The starting design was a 94-residue minibinder that laid its second and third helices against a largely helical patch of an RpiR family transcriptional regulator from Thermotogota.

Target sequence: MEKSFVNQFNEKLSSLTQIEEKIARFMLEDPENSVKMSVQALAAKCGVVPSTVIKMCKKLGFNGFSELKLTLASEMNLAMARNVNLDDVHEAFGDYSGFVVELIGAELNHLDKSELERASTFVSNARYVDIYSFGFDSIEALDLYHKLVLIGKRVQHIENGYMQMISASRLEGEDVVIAISSTGTSKDLLDAVRHAKRFGATIISIAPESSLLSGEADVVLNTYFEKLILRDGGIATRIVQSFVVDELFMRILEKDEKSKHYYEKFKEVLDLKRR

Starting binder: SARALIEKVRDQLREVAKTIDDEEQAKKNLYHLLFLAHILQVYARKRGVDEPYIELRKQVIAALDSKDEKEKQKTAKEVQKKLMAAVEEILRKM

Predicted complex (target, then binder):
């Protein structure tokens, strides 16, 4: 991450062909959208083939499009993306509260509403819902589990990789798996998701869209700030995941009358239990 | 920090200034200014006042399309000056 897109571009500009310069210019004109694109999508937007994009990346000194995207995205969020610790948060945002506001704002800009709508439809219509997670990601996975139970879904949360594989083997085309991972790189989680996919389940990821896990998913609920996740046990990660979980839950409630009905019945149960 | 980000933009605007009168560097300077104007646009958007940066970026894009190298150099000089003034005002208010 020592590289700078603008420095590499300025240094190498004379070595780019007109077509390669066109691609780089498109990215400079609209960097926020460009960093969200696959190499295929960027190539299509620029009227070129993907190999031309990769060639441009290598001329600029990047190993490929993923590294170039990562560097450009980092430059747009300078210093904060690289060295976010408590002192950096206080200096950049004044306090943790300011940092949280920025995290939510950025996630809002990077969570695709059409993917959120698709996810809500699949969950609303699902026969069974499996939620897979490990470690700290299980905190928000458990929250999603409880919320789906409250609205009458047949759901289970599984943190054990062996049990994930067993449960995945029972899934069919009307079933949904929701996999939650801050990094999207867990081998055990990938194995479970691939297994469930082989049996016909619809896969929804809550993970970075560029991750291996999201590459296996039918629907991707992007968690943008994987680079800003602090080494302090996932505190910042949970904020982004909680935002996505609540957006999904609220979307289901807004459009699914059966879910609304069960939610109102839950309020009645709470009134009975308060005594 | 927001201050550190804006100070970095200021420093890069100063580097652009060193070659601003060189017509052979005009295209390179325009691309650099496009990048810096975008950073300032993102900063200003959070405060609801980003339209001036959108307009400056449009001017840079138009100049990049011009076949007139003197027009490129003139646009780069104007945009650099306006971005520098904006950066200094932002830092003064911090």
């Amino acid at each position: 991450m020592e590289k700078s897109f603008v420095n590499q571009f300025n240094e190498k500009l004379s070595s780019l062909t007109q077509i390669e310069e066109k691609i780089a210019r498109f990215m400079l004109e609209d960097p926020e959208n460009s960093v969200k694109m696959s190499v295929q999508a960027l190539a299509a937007k620029c009227g070129v083939v993907p190999s031309t994009v990769i060639k441009m990346c290598k001329k600029l000194g990047f190993n490929g499009f993923s590294e170039l995207k990562l560097t450009l995205a980092s430059e747009m969020n300078l210093a904060m993306a690289r060295n976010v610790n408590l002192d950096d948060v206080h200096e950049a945002f004044g306090d943790y509260s300011g940092f949280v506001v920025e995290l939510i704002g950025a996630e809002l800009n990077h969570l695709d509403k059409s993917e959120l709508e698709r996810a809500s439809t699949f969950v609303s219509n699902a026969r069974y819902v499996d939620i897979y997670s490990f470690g700290f990601d299980s905190i928000e996975a458990l929250d999603l589990y409880h919320k789906l139970v409250l609205i009458g879904k047949r759901v289970q949360h599984i943190e054990n990789g062996y049990m994930q594989m067993i449960s995945a083997s029972r899934l069919e085309g009307e079933d949904v798996v929701i996999a939650i991972s801050s990094t999207g790189t867990s081998k055990d989680l990938l194995d479970a998701v691939r297994h469930a996919k082989r049996f016909g389940a619809t896969i929804i990821s809550i993970a970075p869209e560029s991750s291996l896990l999201s590459g296996e998913a039918d629907v991707v609920l992007n968690t943008y700030f994987e680079k800003l996740i602090l080494r302090d046990g996932g505190i910042a990660t949970r904020i982004v995941q909680s935002f996505v979980v609540d957006e999904l839950f609220m979307r289901i409630l807004e459009k699914d009358e059966k879910s609304k009905h069960y939610y109102e019945k839950f309020k009645e149960v709470l009134d009975l239990k308060r005594r | 920090s927001a201050r550190a980000l804006i100070e970095k933009v200021r420093d890069q605007l100063r580097e652009v200034a060193k070659t601003i009168d060189d017509e052979e560097q005009a295209k390179k300077n325009l691309y650099h200014l496009l990048f810096l104007a975008h950073i300032l646009q993102v900063y200003a958007r959070k405060r609801g006042v980003d339209e001036p940066y959108i307009e400056l970026r449009k001017q840079v894009i138009a100049a990049l399309d011009s076949k007139d190298e003197k027009e490129k150099q003139k646009t780069a000089k104007e945009v650099q000056k306006k971005l520098m003034a904006a950066v200094e005002e932002i830092l003064r208010k911090m």

Every structure and outcome here reflects a prediction model's view of the interface, not an experiment.

On binder helix 2, Y31 rested against target F9, L13, E21 and R25, while L34, F35, H38 and I39 covered the area around target L28 and M76. At either end, binder K27 and R45 formed salt bridges with target E21 and E32, respectively. Helix 3 lay along target R25 and E29. Each variant was made from the working design, the best so far, and compared with it.

L34E+R57Q made the modelled interaction much weaker. Binder L34 had packed against target L28 and E29, and binder R57 had hydrogen-bonded to the E29 backbone; the variant had no reliable pose. A carboxylate probably suited neither the greasy L28 nor the acidic E29, though the two mutations were not separated.

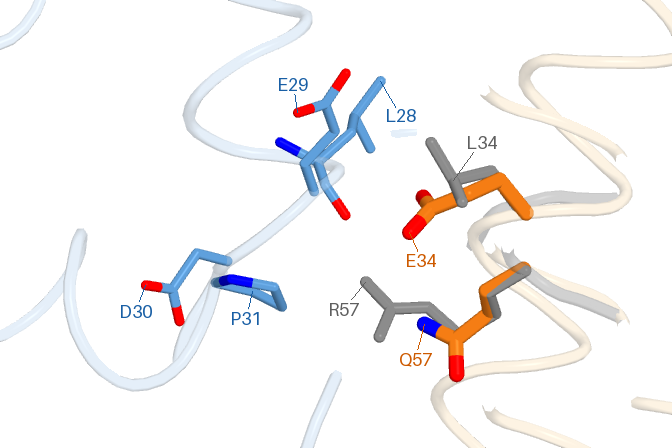
L34E+R57Q near target L28, E29, D30 and P31, with old side chains gray, new ones orange and target residues blue. Only one of the repeated predictions is pictured each time, with dashes for its possible hydrogen bonds; the description keeps to bonds found in a majority of the models.

With L34Y+L64I, the modelled interaction also weakened sharply, and the binder could not be placed with confidence. Tyrosine may have been too bulky beside target L28 and E29, or the β-branched isoleucine may have fitted poorly where binder L64 had met target R25.

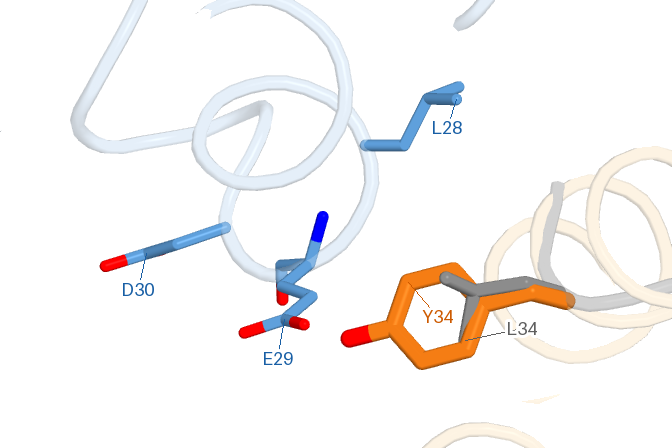
L34Y overlaid on the earlier pose, beside target L28, E29 and D30.

K8Q+L34E gave a far weaker modelled interaction, with no dependable pose. Binder K8, on helix 1, had made no steady target contact, so suspicion fell on replacing the hydrophobic L34 with an acid, this time with R57 intact.

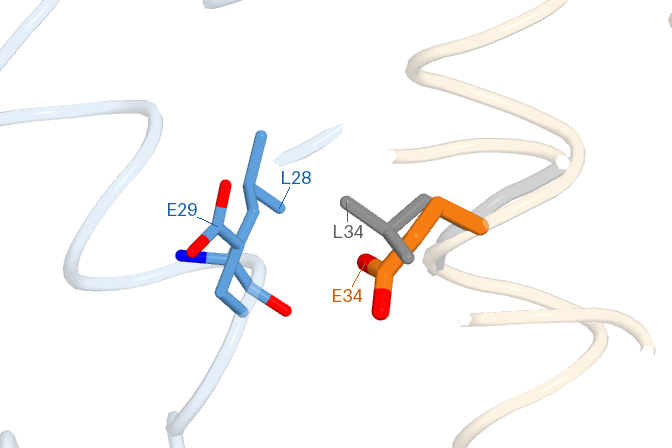
L34E overlaid on the earlier pose, beside target L28 and E29.

L64F weakened the modelled interaction greatly. The leucine on binder helix 3 had leaned against target R25, which also met binder Y31 and D65. A rigid ring may have crowded that cluster, but the pose was too uncertain to tell.

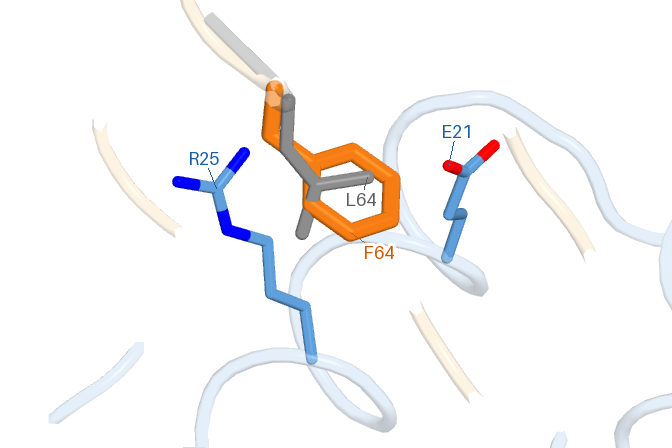
L64F overlaid on the earlier pose, beside target E21 and R25.

H38N strengthened the modelled interaction and entered the working design. The asparagine, on helix 2, kept the histidine's packing against target P31 and M76 and added a hydrogen bond to the target L28 backbone. Its compact amide probably suited the distance to that main chain. Elsewhere, binder V42 reached target L78, while binder L34 lost touch with target E29.

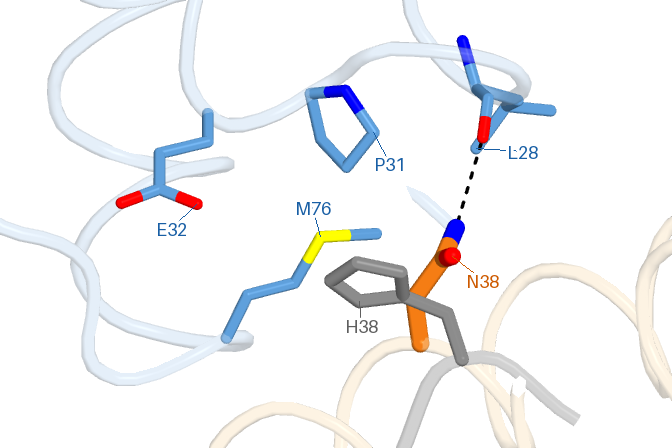
H38N among target L28, P31, E32 and M76.

After H32Q+F35S, the modelled interaction was stronger again, and both mutations were carried forward. Binder Q32 stayed against target V6 but lacked the histidine's hydrogen bond to target N10. Binder F35 had by then touched target F5, V6, L28, L72, E75 and M76; serine kept only V6.

Meanwhile, binder K27 gained packing with target L13, binder K28 made a backbone hydrogen bond with target N10, and binder L34 regained target E29, although binder Y31 stopped packing against target E21. Removing the ring may have let helix 2 settle better, but neither mutation could be credited alone.

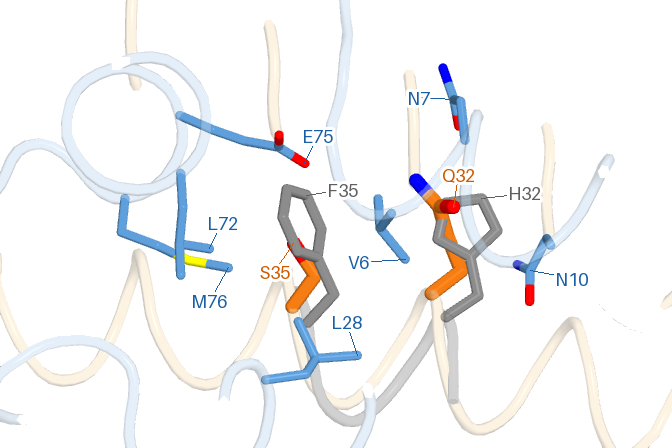
H32Q+F35S among target V6, N7, N10, L28, L72, E75 and M76.

L34Y, now on its own, left the modelled interaction much weaker. No trustworthy pose remained, so this mutation was enough to upset the working design. The space by target L28 and E29 seemed to fit leucine but not a longer, polar-tipped ring.

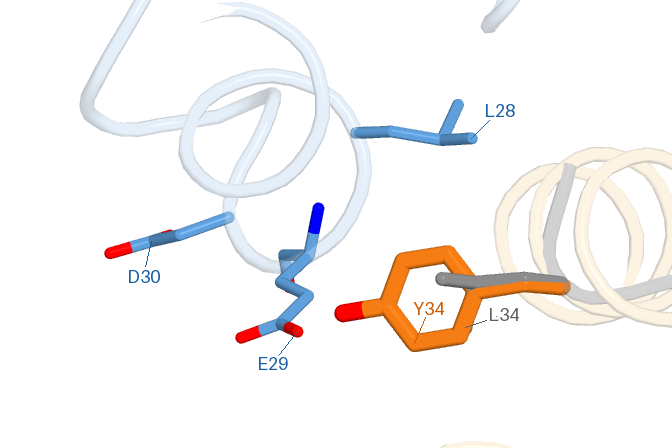
L34Y overlaid on the earlier pose, near target L28, E29 and D30.

For L5P+K28D, the modelled interaction was far weaker and the binder's placement uncertain. Binder L5 had touched target N77, and binder K28 had lain against target N10 and L13. Proline could have distorted helix 1, while aspartate lacked lysine's long aliphatic stem and reversed its charge. Either could have been responsible.

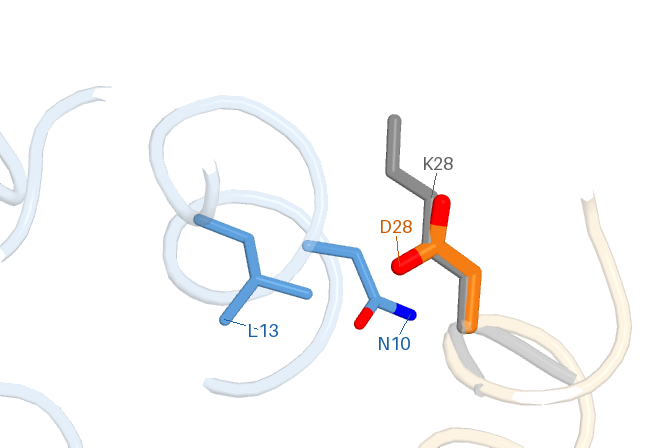
K28D overlaid on the earlier pose, beside target N10 and L13.

K27I caused a large weakening of the modelled interaction. The binder lysine had both packed against target L13 and paired with target E21, whereas isoleucine only grazed L13. A long, positively charged side chain apparently served this mixed surface better than a short hydrophobic one.

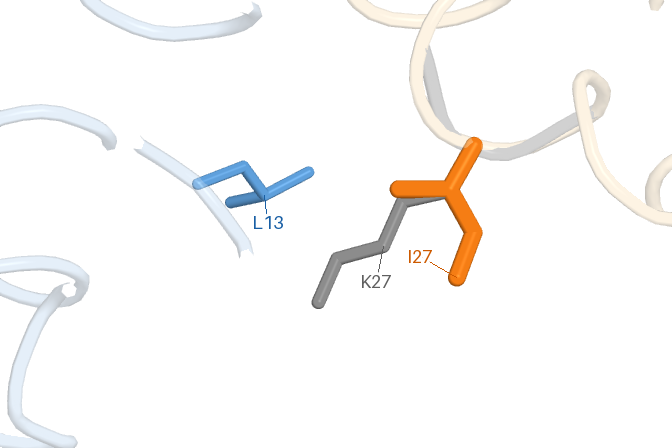
K27I beside target L13, with the old binder overlaid on the new pose.

K46E left the modelled interaction about the same and was not kept. Binder K46, on helix 2, had only brushed target N77, and glutamate found no steady partner. The position was probably too peripheral for its charge to matter.

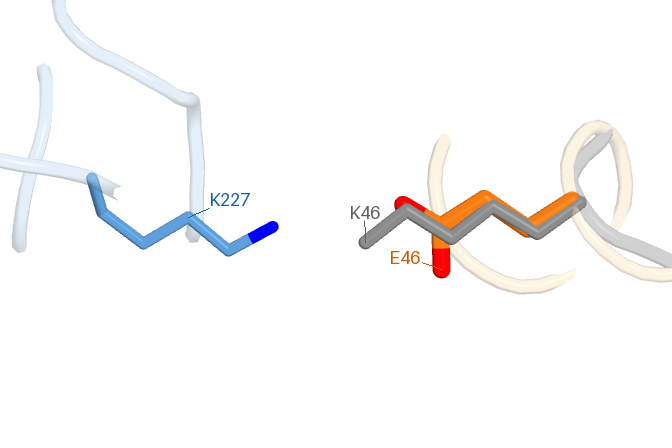
K46E and target K227, with the old binder overlaid on the new pose.

K8R+K46E likewise made little difference to the modelled interaction, so the working design stood. Neither lysine nor arginine at binder position 8 held a consistent target contact in this comparison, and neither did binder E46.

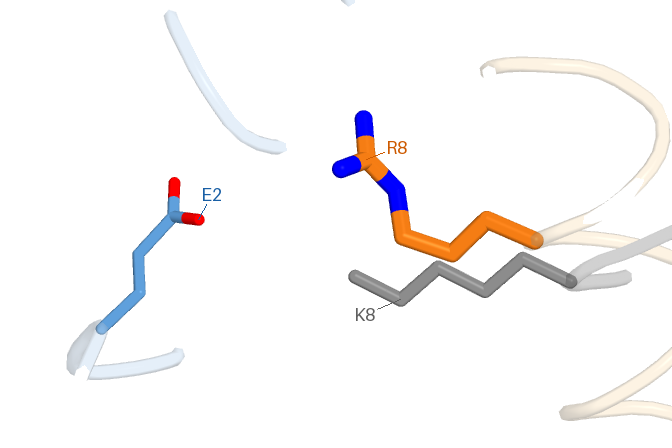
K8R shown with target E2.

With R57K+I61L, the modelled interaction held roughly steady, and the pair was set aside. On binder helix 3, L61 packed against target E29 as isoleucine had, while K57 lost arginine's hydrogen bond to the E29 backbone and scarcely reached it. That bond appeared dispensable, at least alongside L61.

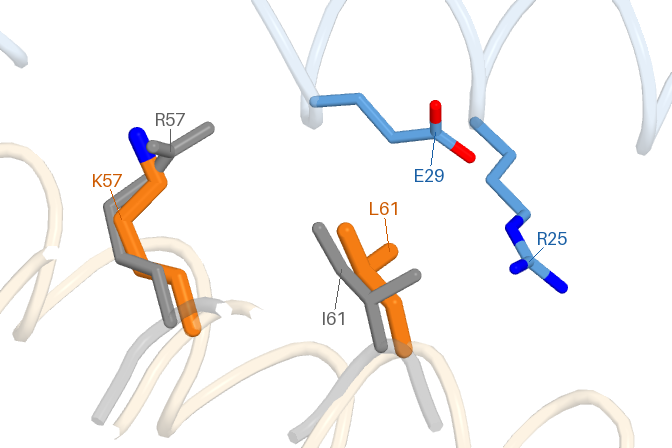
R57K+I61L beside target R25 and E29.

N38K+I39H weakened the modelled interaction and was dropped. Binder K38 still touched target P31 and M76 but exchanged the bond to the L28 backbone for packing and a salt bridge with target E32. Binder H39 kept isoleucine's contacts with target E75 and M76 and added a hydrogen bond to the E75 backbone.

Binder Q32 also gained hydrogen bonds to target N7 and N10, and binder R57 to the target L28 backbone, but binder L5 and V42 came away from target loop residues N77 and L78. Polar groups must shed water to pair, so the new bonds may not have repaid these losses.

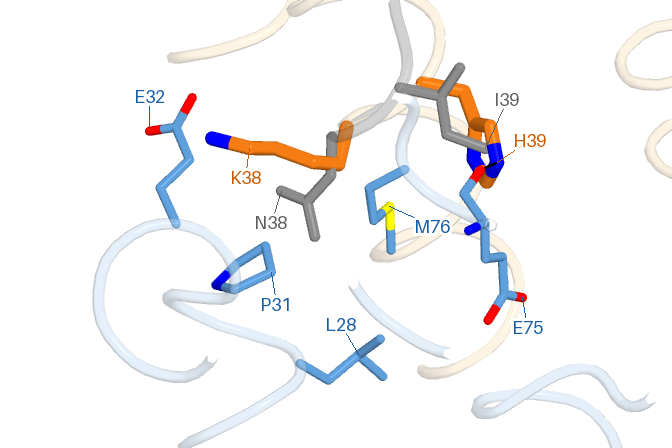
N38K+I39H among target L28, P31, E32, E75 and M76.

V42F+E51K produced a stronger modelled interaction and became the working design. On binder helix 2, valine had reached only target L78, whereas phenylalanine spread across target P31, E32, M76 and L78. Binder position 51, on helix 3, had no steady target contact before or after. The ring's coverage of this mostly nonpolar patch was the likelier cause, though it was not tested alone.

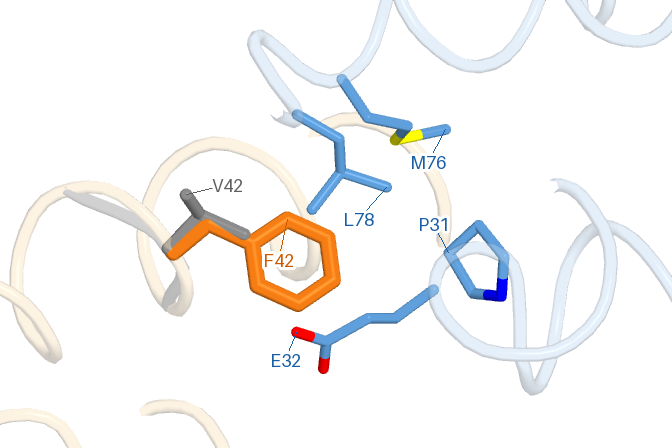
V42F among target P31, E32, M76 and L78, with the old binder overlaid on the new pose.

F42I+L64Y made the modelled interaction far weaker, leaving no convincing pose. It removed the ring just added and put another where binder L64 had met target R25. Given the earlier L64F result, tyrosine was a plausible cause, and reduced coverage at position 42 may have contributed.

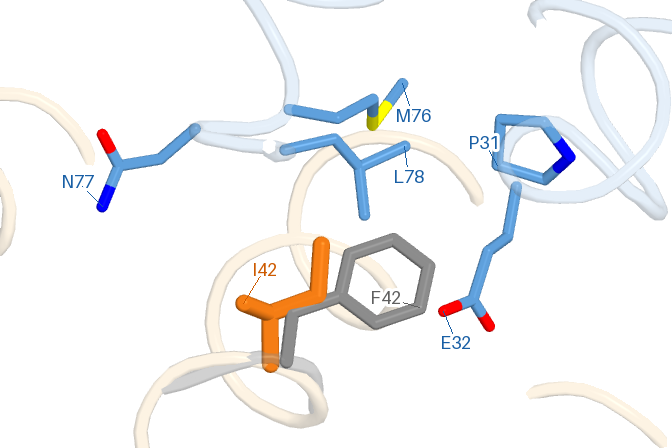
F42I overlaid on the earlier pose, near target P31, E32, M76, N77 and L78.

With L34F, the modelled interaction became much weaker. Phenylalanine still lay against target L28 and E29, and binder N38 lost its packing with target P31. So small a change in contacts did not explain the size of the drop, although the ring may have nudged helix 2 out of position.

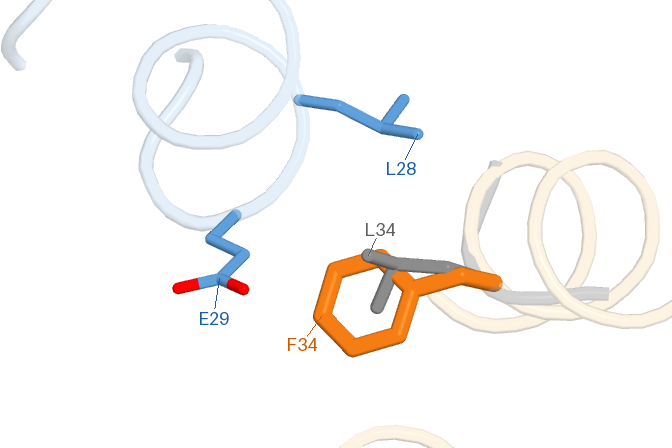
L34F beside target L28 and E29.

The best design overall carried H32Q+F35S+H38N+V42F+E51K. Its modelled interaction was far stronger than the starting design's, and its interface was predicted with confidence.

Final binder: SARALIEKVRDQLREVAKTIDDEEQAKKNLYQLLSLANILQFYARKRGVDKPYIELRKQVIAALDSKDEKEKQKTAKEVQKKLMAAVEEILRKM

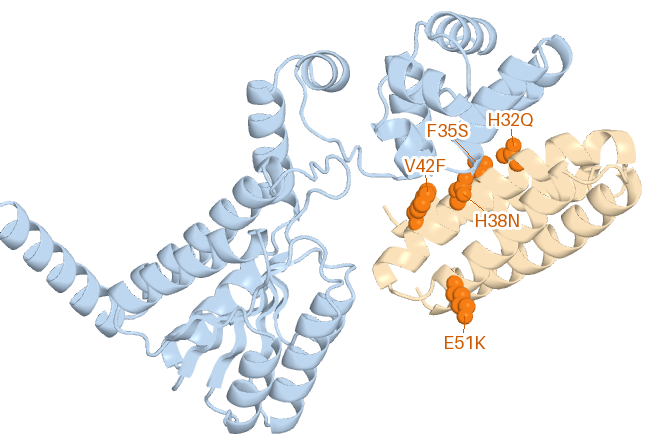
The whole final complex, with the target pale blue, the binder pale orange and side chains that differ from the start as orange spheres.

For this target, the predictions favored an interface carried by binder helix 2: a long cation at 27 for target E21 and L13, leucine at 34 against target L28 and E29, a small amide at 38 for the target L28 backbone, and probably an aromatic ring at 42 over target P31, M76 and L78. Glutamine at 32 and a small serine at 35 were favored as a pair. On helix 3, leucine was preferred at 64, against target R25. Binder Y31 and the salt bridges from R45 and D65 persisted but were never varied.

The predictions disfavored rings or an acid at 34, rings at 64, and isoleucine in place of K27, along with the pairs L5P+K28D and N38K+I39H. They tolerated charge reversal at 46 and conservative swaps at 8, 57 and 61, although binder K8 did pair with target E2 in the final model. Overall, they seemed to reward side chains sized to each site more than added bulk or extra polar bonds.